Q: The target is 3-hydroxyacyl-CoA dehydrogenase from Curtobacterium, though the chain may be only one domain of it. The binder is a small helical protein.
Target sequence: MAEQARRIDDEEPTAEVARLSVVPPPTDVEDTARALGLCVAEILTGAREVDSIARWVTDDVHRHLQQRAAVAARARQLGGRSRARALLRVGSVVVCRPADGVAEATVVVHTRSHARAVAMRLEERQGRWRATAVGVL
Starting binder sequence: MRRRRLRRLKRAAKELADQNPNSPRLRLFLLAAAAMLEEFRRRRARRRARRRARREIEEGLERLVREGILTREQAEKLARAVREVLES

The predicted pose of the binder on its target:
């Protein structure tokens, strides 16, 4: 459900439609980093499919997250833990701009019992930021 | 407290990342670890949360070793430094 809704929303909305949209596309790098950090944390809990963020990441990042998600899913299965609907909250977001069109960001995401940190390299192309590398704890 | 040890860890991590400029996975893992440790310092994280973070960082270091991104010696040195930060 959520994956389909997200894939539909980003294709060339008109200016009028964009202003009326419930969730407009992120336009600055901090908002992009915060959203992607949360999405990556959700992917690792099993609450989100990697494909839901495919247009916001490179193929290399997509493949890396698929691998990480599969490992996390196997660990949950072996540990007897179910895929829980985790309540995730973003803690800190730190963004550095080492060059024009390039950003490095870290996002810490909390559950009730622990935290994950997502670091990403973001590159801007044609007004959109994409993650070209990700490191996750 | 752990501020001095955290600065030392961050410096060592940056030096390692700079020696491997073509490994964005390593650089970003080290940035993520530093961000988590800094968040825990600011929030005065409890012992249980700190022990879990240590395990997660060590598991991440093991993945980087298995993938050939770090040597085991490098991972063990980083793991010791992380333990020193979290146990101070």
């Amino acid at each position: 459900m959520a994956e389909q809704a997200r894939r539909i929303d980003d294709e060339e909305p008109t200016a009028e439609v964009a202003r009326l949209s419930v969730v407009p596309p992120p336009t600055d790098v901090e908002d992009t980093a915060r959203a992607l950090g949360l999405c990556v944390a959700e992917i690792l809990t099993g609450a989100r499919e990697v494909d839901s963020i495919a247009r916001w990441v490179t193929d290399d990042v997509h493949r890396h997250l698929q691998q990480r998600a599969a490992v996390a899913a196997r660990a949950r299965q072996l540990g007897g833990r179910s895929r829980a609907r985790a309540l995730l909250r973003v803690g800190s977001v730190v963004v550095c701009r080492p060059a024009d069109g390039v950003a490095e960001a870290t996002v810490v995401v909390h559950t009730r019992s622990h935290a994950r940190a997502v670091a990403m390299r973001l590159e801007e192309r044609q007004g959109r930021w994409r993650a070209t590398a990700v490191g996750v704890l | 407290m752990r501020r001095r040890r955290l600065r030392r860890l961050k410096r060592a991590a940056k030096e390692l990342a700079d020696q491997n400029p073509n490994s964005p996975r390593l650089r970003l893992f080290l940035l993520a670890a530093a961000a988590m440790l800094e968040e825990f310092r600011r929030r005065r994280a409890r012992r249980r949360a700190r022990r879990r973070a240590r395990r997660e960082i060590e598991e991440g270091l093991e993945r980087l070793v298995r993938e050939g991104i770090l040597t085991r010696e490098q991972a063990e040195k980083l793991a010791r430094a992380v333990r020193e930060v979290l146990e101070s």

A: Both the structures and the verdicts here are computed from models of the target and binder together; none of them is a measurement.

Q: The starting design is the first reference. Take A32K. Ala32 sits on the binder's helix 2 and rests against the target's Ala117 and Leu137. What does lysine do there?

A: The modelled interface deteriorates badly, and the reference stays as it is. Lys32 gives no placement the model can trust, so there are no new contacts to read. A likely reason is that a long, charged side chain suits neither the space nor the greasy character of a spot where small Ala32 lies against alanine and leucine.

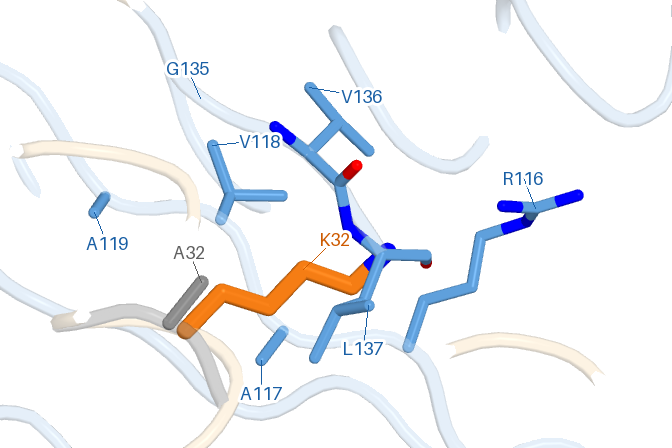
A32K laid onto the earlier design's pose, with the old side chain in gray, the new one in orange and target residues, including Ala117 and Leu137, in blue. Only one of the repeated predictions is pictured each time, with dashes for its possible hydrogen bonds; the text follows the consensus of the predictions, so the two can differ.

Q: Now M36L, one turn further along helix 2. Met36 lies against the target's Ala115, Arg116, Ala117 and Leu137. Does leucine serve as well?

A: It serves better: the modelled interface improves, and M36L is carried forward into the reference. Leu36 touches less of the target than methionine did, keeping Ala115 and Arg116 but giving up Ala117 and Leu137. Elsewhere, the binder's Glu39 gains a hydrogen bond to the backbone of the target's Ser92. Perhaps the more compact side chain, still nonpolar, fits this surface more easily, but the contact list alone doesn't prove it.

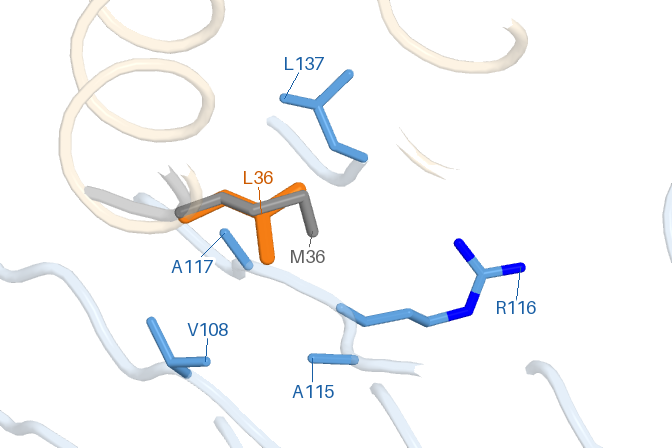
M36L beside the target's Ala115, Arg116, Ala117 and Leu137.

Q: With Leu36 in the reference, consider E39D. Glu39, on helix 2, hydrogen-bonds to the target's Ser92, including its backbone, and to His110, and it also lies against Val108 and His110. Aspartate has the same charge on a shorter side chain.

A: The modelled interface holds steady, so the reference keeps Glu39. Asp39 still hydrogen-bonds to His110 and touches Val108, but it no longer reaches Ser92. The binder's Phe40 also loses its contact with Ala115. The retained negative charge and the bond to His110 may be enough to offset the lost reach.

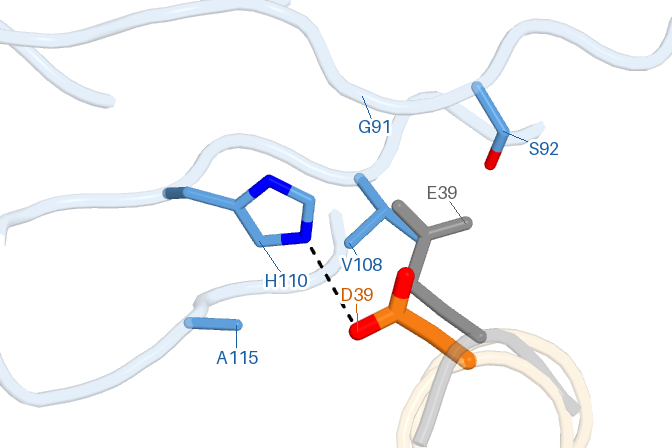
E39D near the target's Ser92, Val108 and His110.

Q: What about A53V? Ala53 is on helix 3 and has no steady contact with the target.

A: The result is a large deterioration in the modelled interface, and the swap is dropped. Val53 doesn't touch the target either, so the effect must be indirect. Leu36 picks up Leu137, while Ala35 loses Thr106 and Glu39 loses its hydrogen bonds to Ser92. Valine is bulkier than alanine and may disturb how the binder itself packs, but the contacts don't establish that.

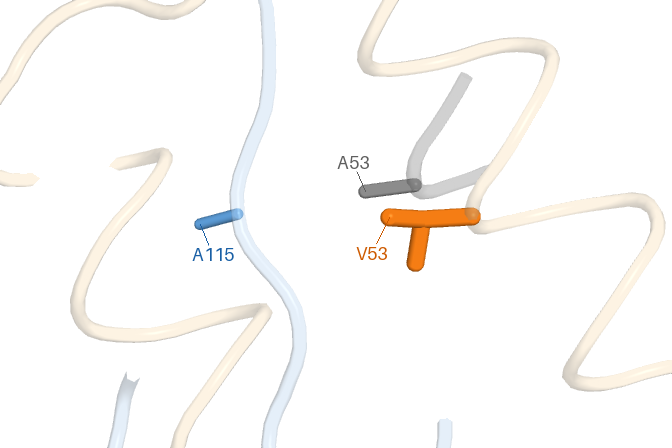
A53V on helix 3, with the target's Ala115 drawn nearby.

Q: Next is F29M. Phe29, on helix 2, presses its aromatic ring against the target's Leu137. Methionine is also nonpolar, but flexible and without a ring.

A: Here the modelled interface deteriorates, though not drastically, and Phe29 stays. Met29 keeps Leu137 and even adds Gly135, so the number of neighbours doesn't explain the loss. The missing aromatic ring is the plainest candidate.

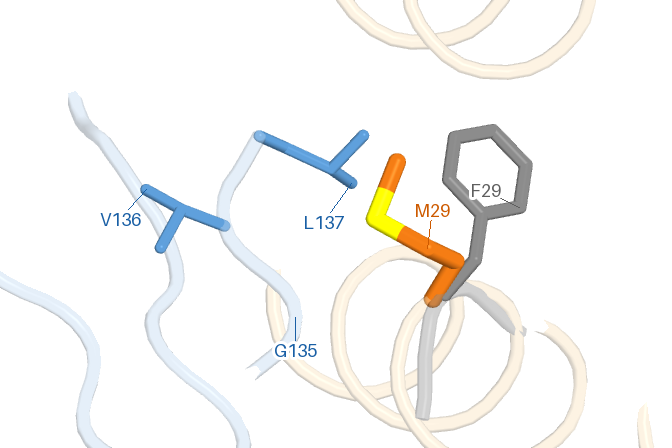
F29M beside the target's Gly135, Val136 and Leu137.

Q: Return to position 36 with L36P. In the reference, Leu36 rests on the target's Ala115 and Arg116, in the middle of helix 2.

A: The mutant fares far worse in the predictions, and Leu36 remains in the reference. The whole binder shifts on the target. Pro36 has only a slight contact with Leu137, Ala35 loses Thr106, and Glu39 loses its bond to the Ser92 backbone. Ala32 trades Leu137 for Val136. Some contacts appear, with Pro24 meeting Ala133 and Arg63 hydrogen-bonding to the backbone of Leu137, but they don't make up for the rest. Proline fits poorly inside a helix, which probably accounts for much of this.

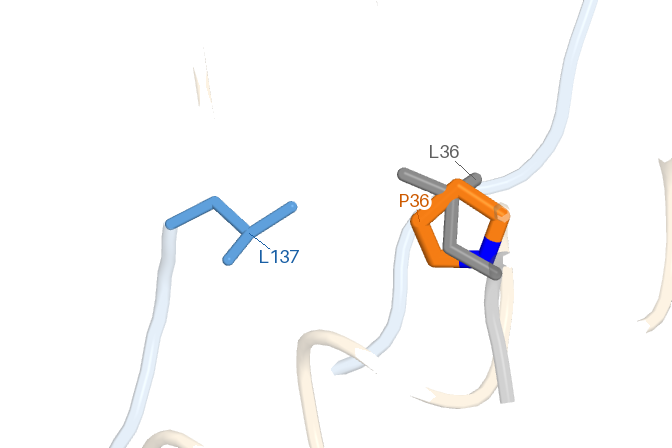
L36P with the old binder laid onto the new pose, near the target's Leu137.

Q: Then P24Q. Pro24 is near the start of helix 2. It touched the target's Ala133 in the starting design, but has no steady contact in the current reference.

A: The modelled interface improves, and P24Q joins M36L in the reference. Gln24 now lies against the target's Arg121 and Ala133. Arg52 gains a hydrogen bond to the backbone of Ala115, while Phe40 loses Ala115 and Ile57 loses Leu137. A longer, polar side chain plausibly suits an edge that includes an arginine, although the changes elsewhere may contribute too.

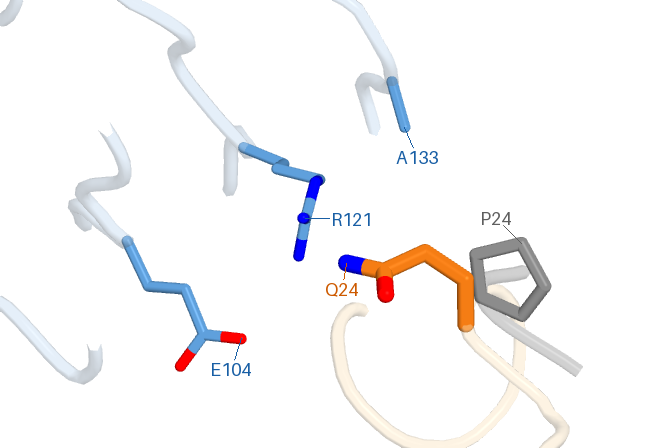
P24Q near the target's Glu104, Arg121 and Ala133.

Q: With Gln24 and Leu36 both in place, try A49I. Ala49, on helix 3, rests against the target's His114. Isoleucine offers a much larger nonpolar surface.

A: The modelled interface is essentially unchanged, and Ala49 stays. Ile49 reaches Ser113 as well as His114, and Phe40 regains Ala115. Arg52 exchanges its hydrogen bond to the Ala115 backbone for one to His114. The extra bulk is tolerated, perhaps because these gains and losses roughly cancel.

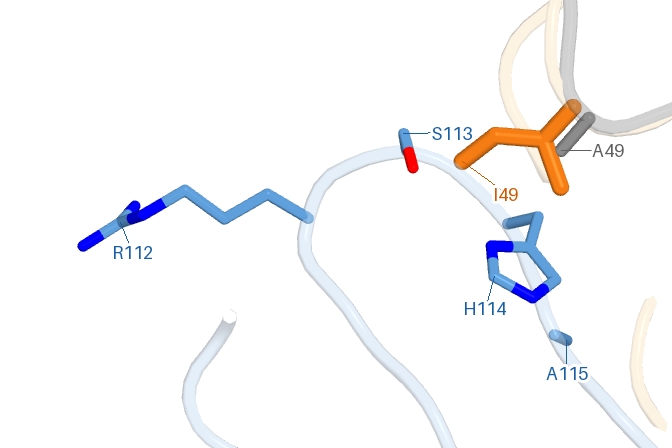
A49I beside the target's Arg112, Ser113, His114 and Ala115.

Q: How about A35I? Ala35 is on helix 2 and touches the target's Thr106.

A: This mutant's modelled interface deteriorates, so alanine is kept. Ile35 holds on to Thr106 and adds Val94, and Phe40 meets Ala115 again. In exchange, Gln24 loses Arg121 and Arg52 loses its bond to the Ala115 backbone. The larger side chain may be crowding the helix away from its preferred seat, so that local gains cost contacts elsewhere.

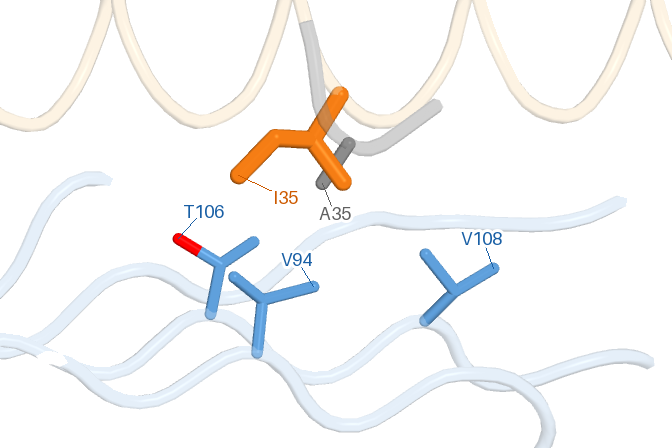
A35I near the target's Val94, Thr106 and Val108.

Q: Consider R46M. Arg46 is in the loop between helices 2 and 3, with only a slight contact to the target's Arg112. Methionine removes the positive charge.

A: The modelled interface deteriorates sharply, and Arg46 stays. Met46 actually makes a fuller contact, against His110, and Leu36 gains Leu137. Glu39 loses its bond to the Ser92 backbone, but that is a small change beside so large a drop. The contacts don't explain this result.

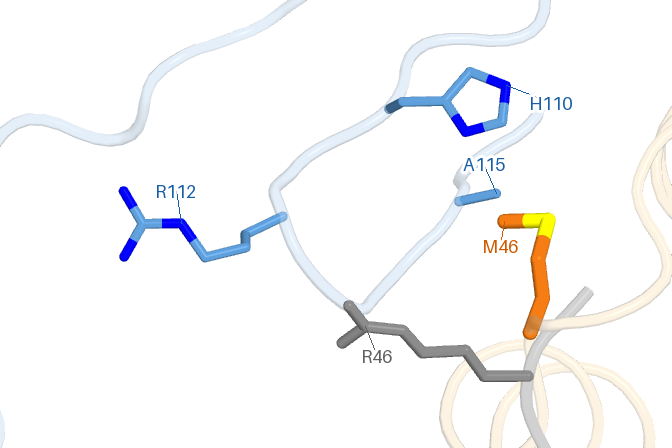
R46M near the target's His110, Arg112 and Ala115.

Q: R43Q also removes a positive charge. Arg43, on helix 2, lies against the target's His110 but sits close to Arg89, which carries the same charge.

A: The modelled interface stays level, and the reference is left alone. Gln43 makes only faint contact with Arg89 and His110. Relief from the like-charge clash may balance the lost contact with His110.

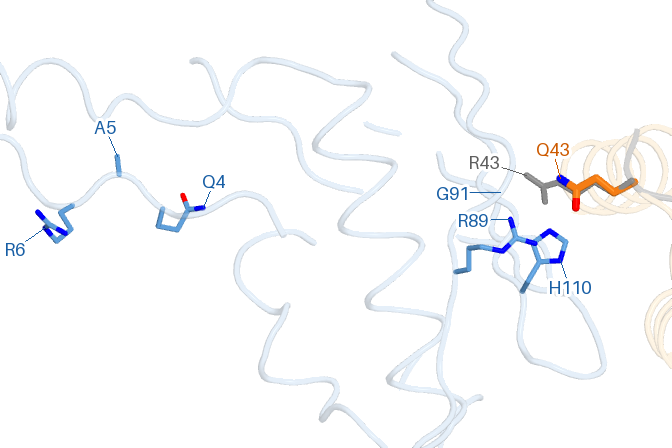
R43Q near the target's Arg89, Gly91 and His110.

Q: Position 36 comes up again with L36I. Leu36 rests on the target's Ala115 and Arg116, and isoleucine has the same size and greasiness with a different branching.

A: Even so, the modelled interface deteriorates, and leucine is retained. Ile36 keeps both neighbours and adds Ala117. Elsewhere, Leu31 loses Glu104, Ala49 loses His114 and Arg52 loses its bond to the Ala115 backbone. Since size and polarity barely change, the shape of the side chain is the likely cause.

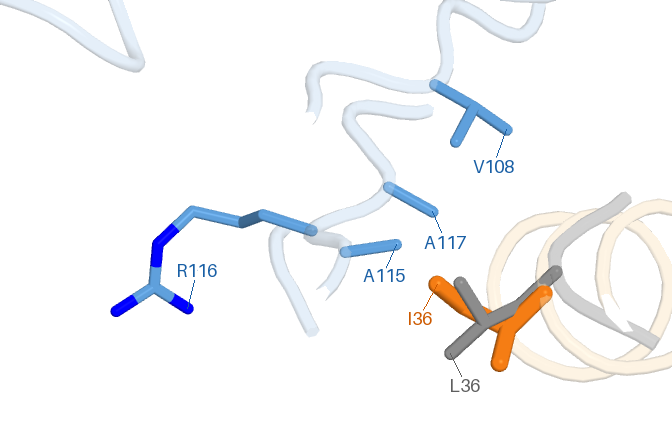
L36I beside the target's Val108, Ala115, Arg116 and Ala117.

Q: F29Y keeps the aromatic ring at position 29 and adds a hydroxyl group. Phe29 presses on the target's Leu137.

A: The hydroxyl comes at a high price: the modelled interface is far worse, and Phe29 stays. Tyr29 touches Val136 and Leu137, Ala32 gains Ala117, Leu36 trades Arg116 for Leu137, and Arg52 swaps its Ala115 backbone bond for one to His114. Ala49 loses His114. A polar group set against valine and leucine is the probable problem.

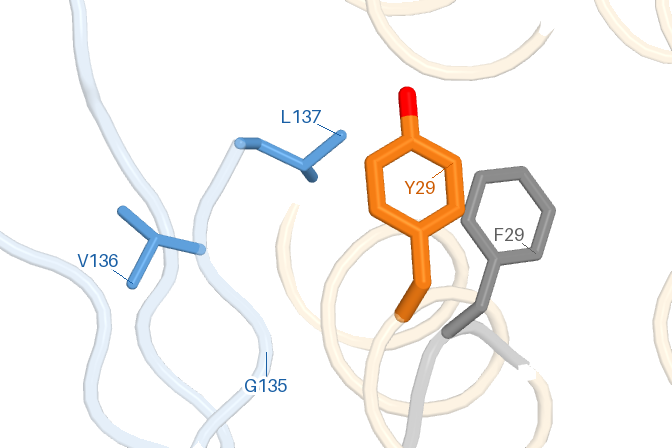
F29Y beside the target's Gly135, Val136 and Leu137.

Q: Now R52S. Arg52, on helix 3, lies against the target's His114 and hydrogen-bonds to the backbone of Ala115, but it also sits near the like-charged Arg116. Serine is short, polar and uncharged.

A: The modelled interface deteriorates, and Arg52 is kept. Ser52 scarcely meets His114 and makes no hydrogen bond to the target. Gln24 loses Arg121 and Ala49 loses His114, while Ala32 gains Ala117, Phe40 gains Ala115 and Ile57 gains Leu137. Serine is probably too short to replace what arginine does here, and escaping the like charge doesn't compensate.

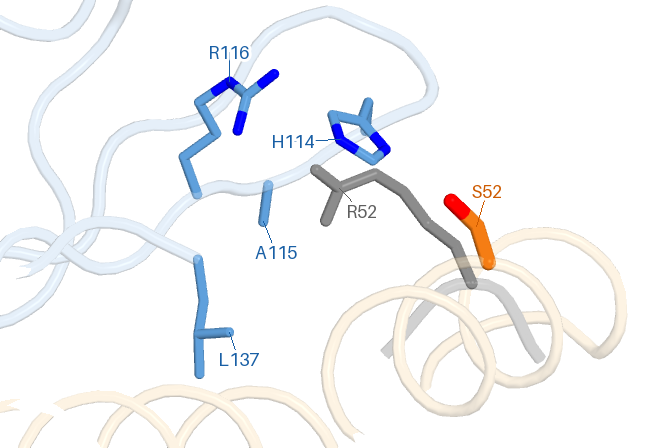
R52S near the target's His114, Ala115, Arg116 and Leu137.

Q: R43E reverses the charge at position 43. Arg43 touches the target's His110 and faces the like-charged Arg89.

A: The modelled interface neither gains nor loses noticeably, so Arg43 remains. Glu43 forms a salt bridge with Arg89, as opposite charges should, but its contact with His110 goes. As with glutamine, the exchange seems to come out even.

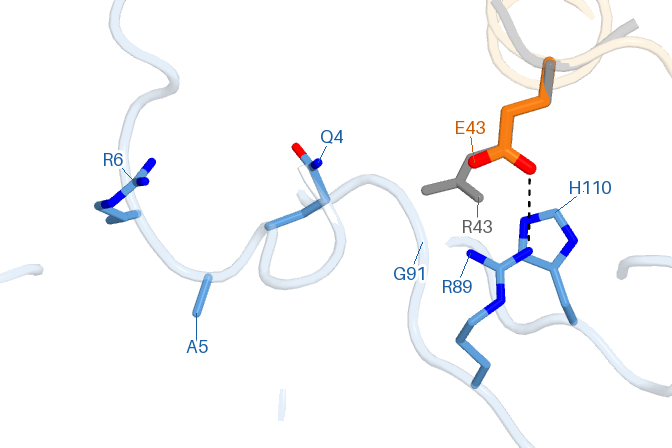
R43E near the target's Arg89, Gly91 and His110.

Q: What of L31Y? Leu31, on helix 2, lies against the target's Glu104. Tyrosine is larger and can form hydrogen bonds.

A: There is no clear change in the modelled interface, and the reference keeps leucine. Tyr31 stays against Glu104 and adds a hydrogen bond to it. The new bond is chemically sensible, but any benefit may be offset by the cost of settling a larger side chain.

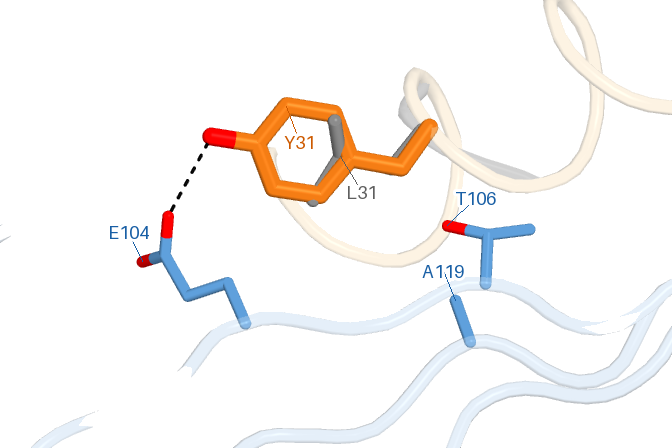
L31Y beside the target's Glu104, Thr106 and Ala119.

Q: And A32V? Ala32 rests on the target's Leu137 in the current reference. Valine is nonpolar and only modestly larger.

A: The modelled interface deteriorates, and Ala32 stays. Val32 touches far more of the target: Ala117, Val118, Ala119, Gly135, Val136 and Leu137. Leu28 also gains Gly135, and Glu56 and Ile57 both gain Leu137. Yet Leu31 loses Glu104, and Glu39 loses its hydrogen bonds to Ser92. Even modest extra bulk may push the helix out of its best position here.

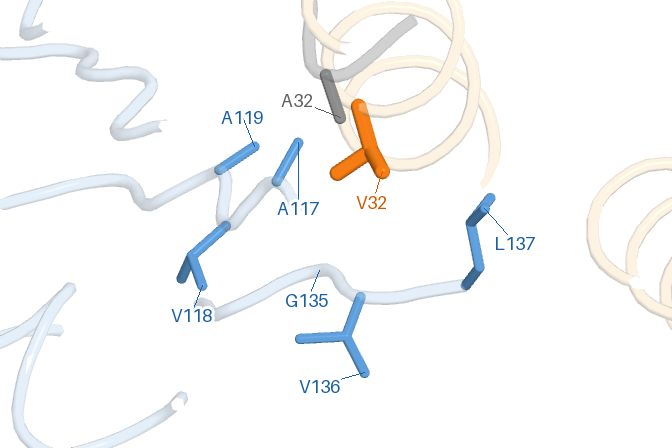
A32V beside the target's Ala117, Val118, Ala119, Gly135, Val136 and Leu137.

Q: Which design stands as the overall best, and how does it compare with the start?

A: It is the reference carrying P24Q + M36L. Its modelled interface is far better than the starting design's, and the model places it with confidence.
Final binder sequence: MRRRRLRRLKRAAKELADQNPNSQRLRLFLLAAAALLEEFRRRRARRRARRRARREIEEGLERLVREGILTREQAEKLARAVREVLES

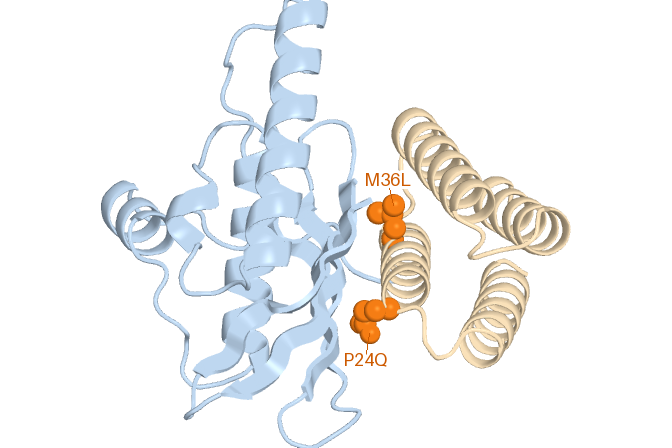
The whole final complex, with the target in pale blue, the binder in pale orange and the side chains that differ from the start, Gln24 and Leu36, as orange spheres.

Q: So what does this target want from a binder?

A: The predictions favor a helix 2 with a nonpolar face, set against the target's strands. Phe29 should stay a plain aromatic against Leu137, since both losing the ring and adding a hydroxyl are predicted to hurt. Position 36 favors leucine over methionine, isoleucine and, above all, proline. Positions 32 and 35 call for small alanine: valine or lysine at 32 and isoleucine at 35 all do worse.

Around that face, polar chemistry helps in particular places. Glutamine at 24 suits the edge near Arg121 and Ala133. An acid at 39 is a sound choice for His110, and glutamate and aspartate come out level there. Arg52 is worth keeping for His114 and the Ala115 backbone, at least in preference to serine. In the final model, Arg27 forms a salt bridge with Glu104 and Leu28 covers Ala119, Met120, Ala133 and Val134, though no swap tests either.

Some positions leave room for choice. Arginine, glutamine and glutamate are about equal at 43, as are leucine and tyrosine at 31 and alanine and isoleucine at 49. Two others call for caution without a clear explanation: Ala53 and Arg46 hardly meet the target, yet valine at 53 and methionine at 46 are both predicted to be very costly.

The broader lesson is that more contacts don't guarantee a better interface. Val32, Ile35 and Ile36 each touch more of the target than the residue they replace, and each is predicted to do worse. Fit across the whole helix appears to matter more than reach at any one position.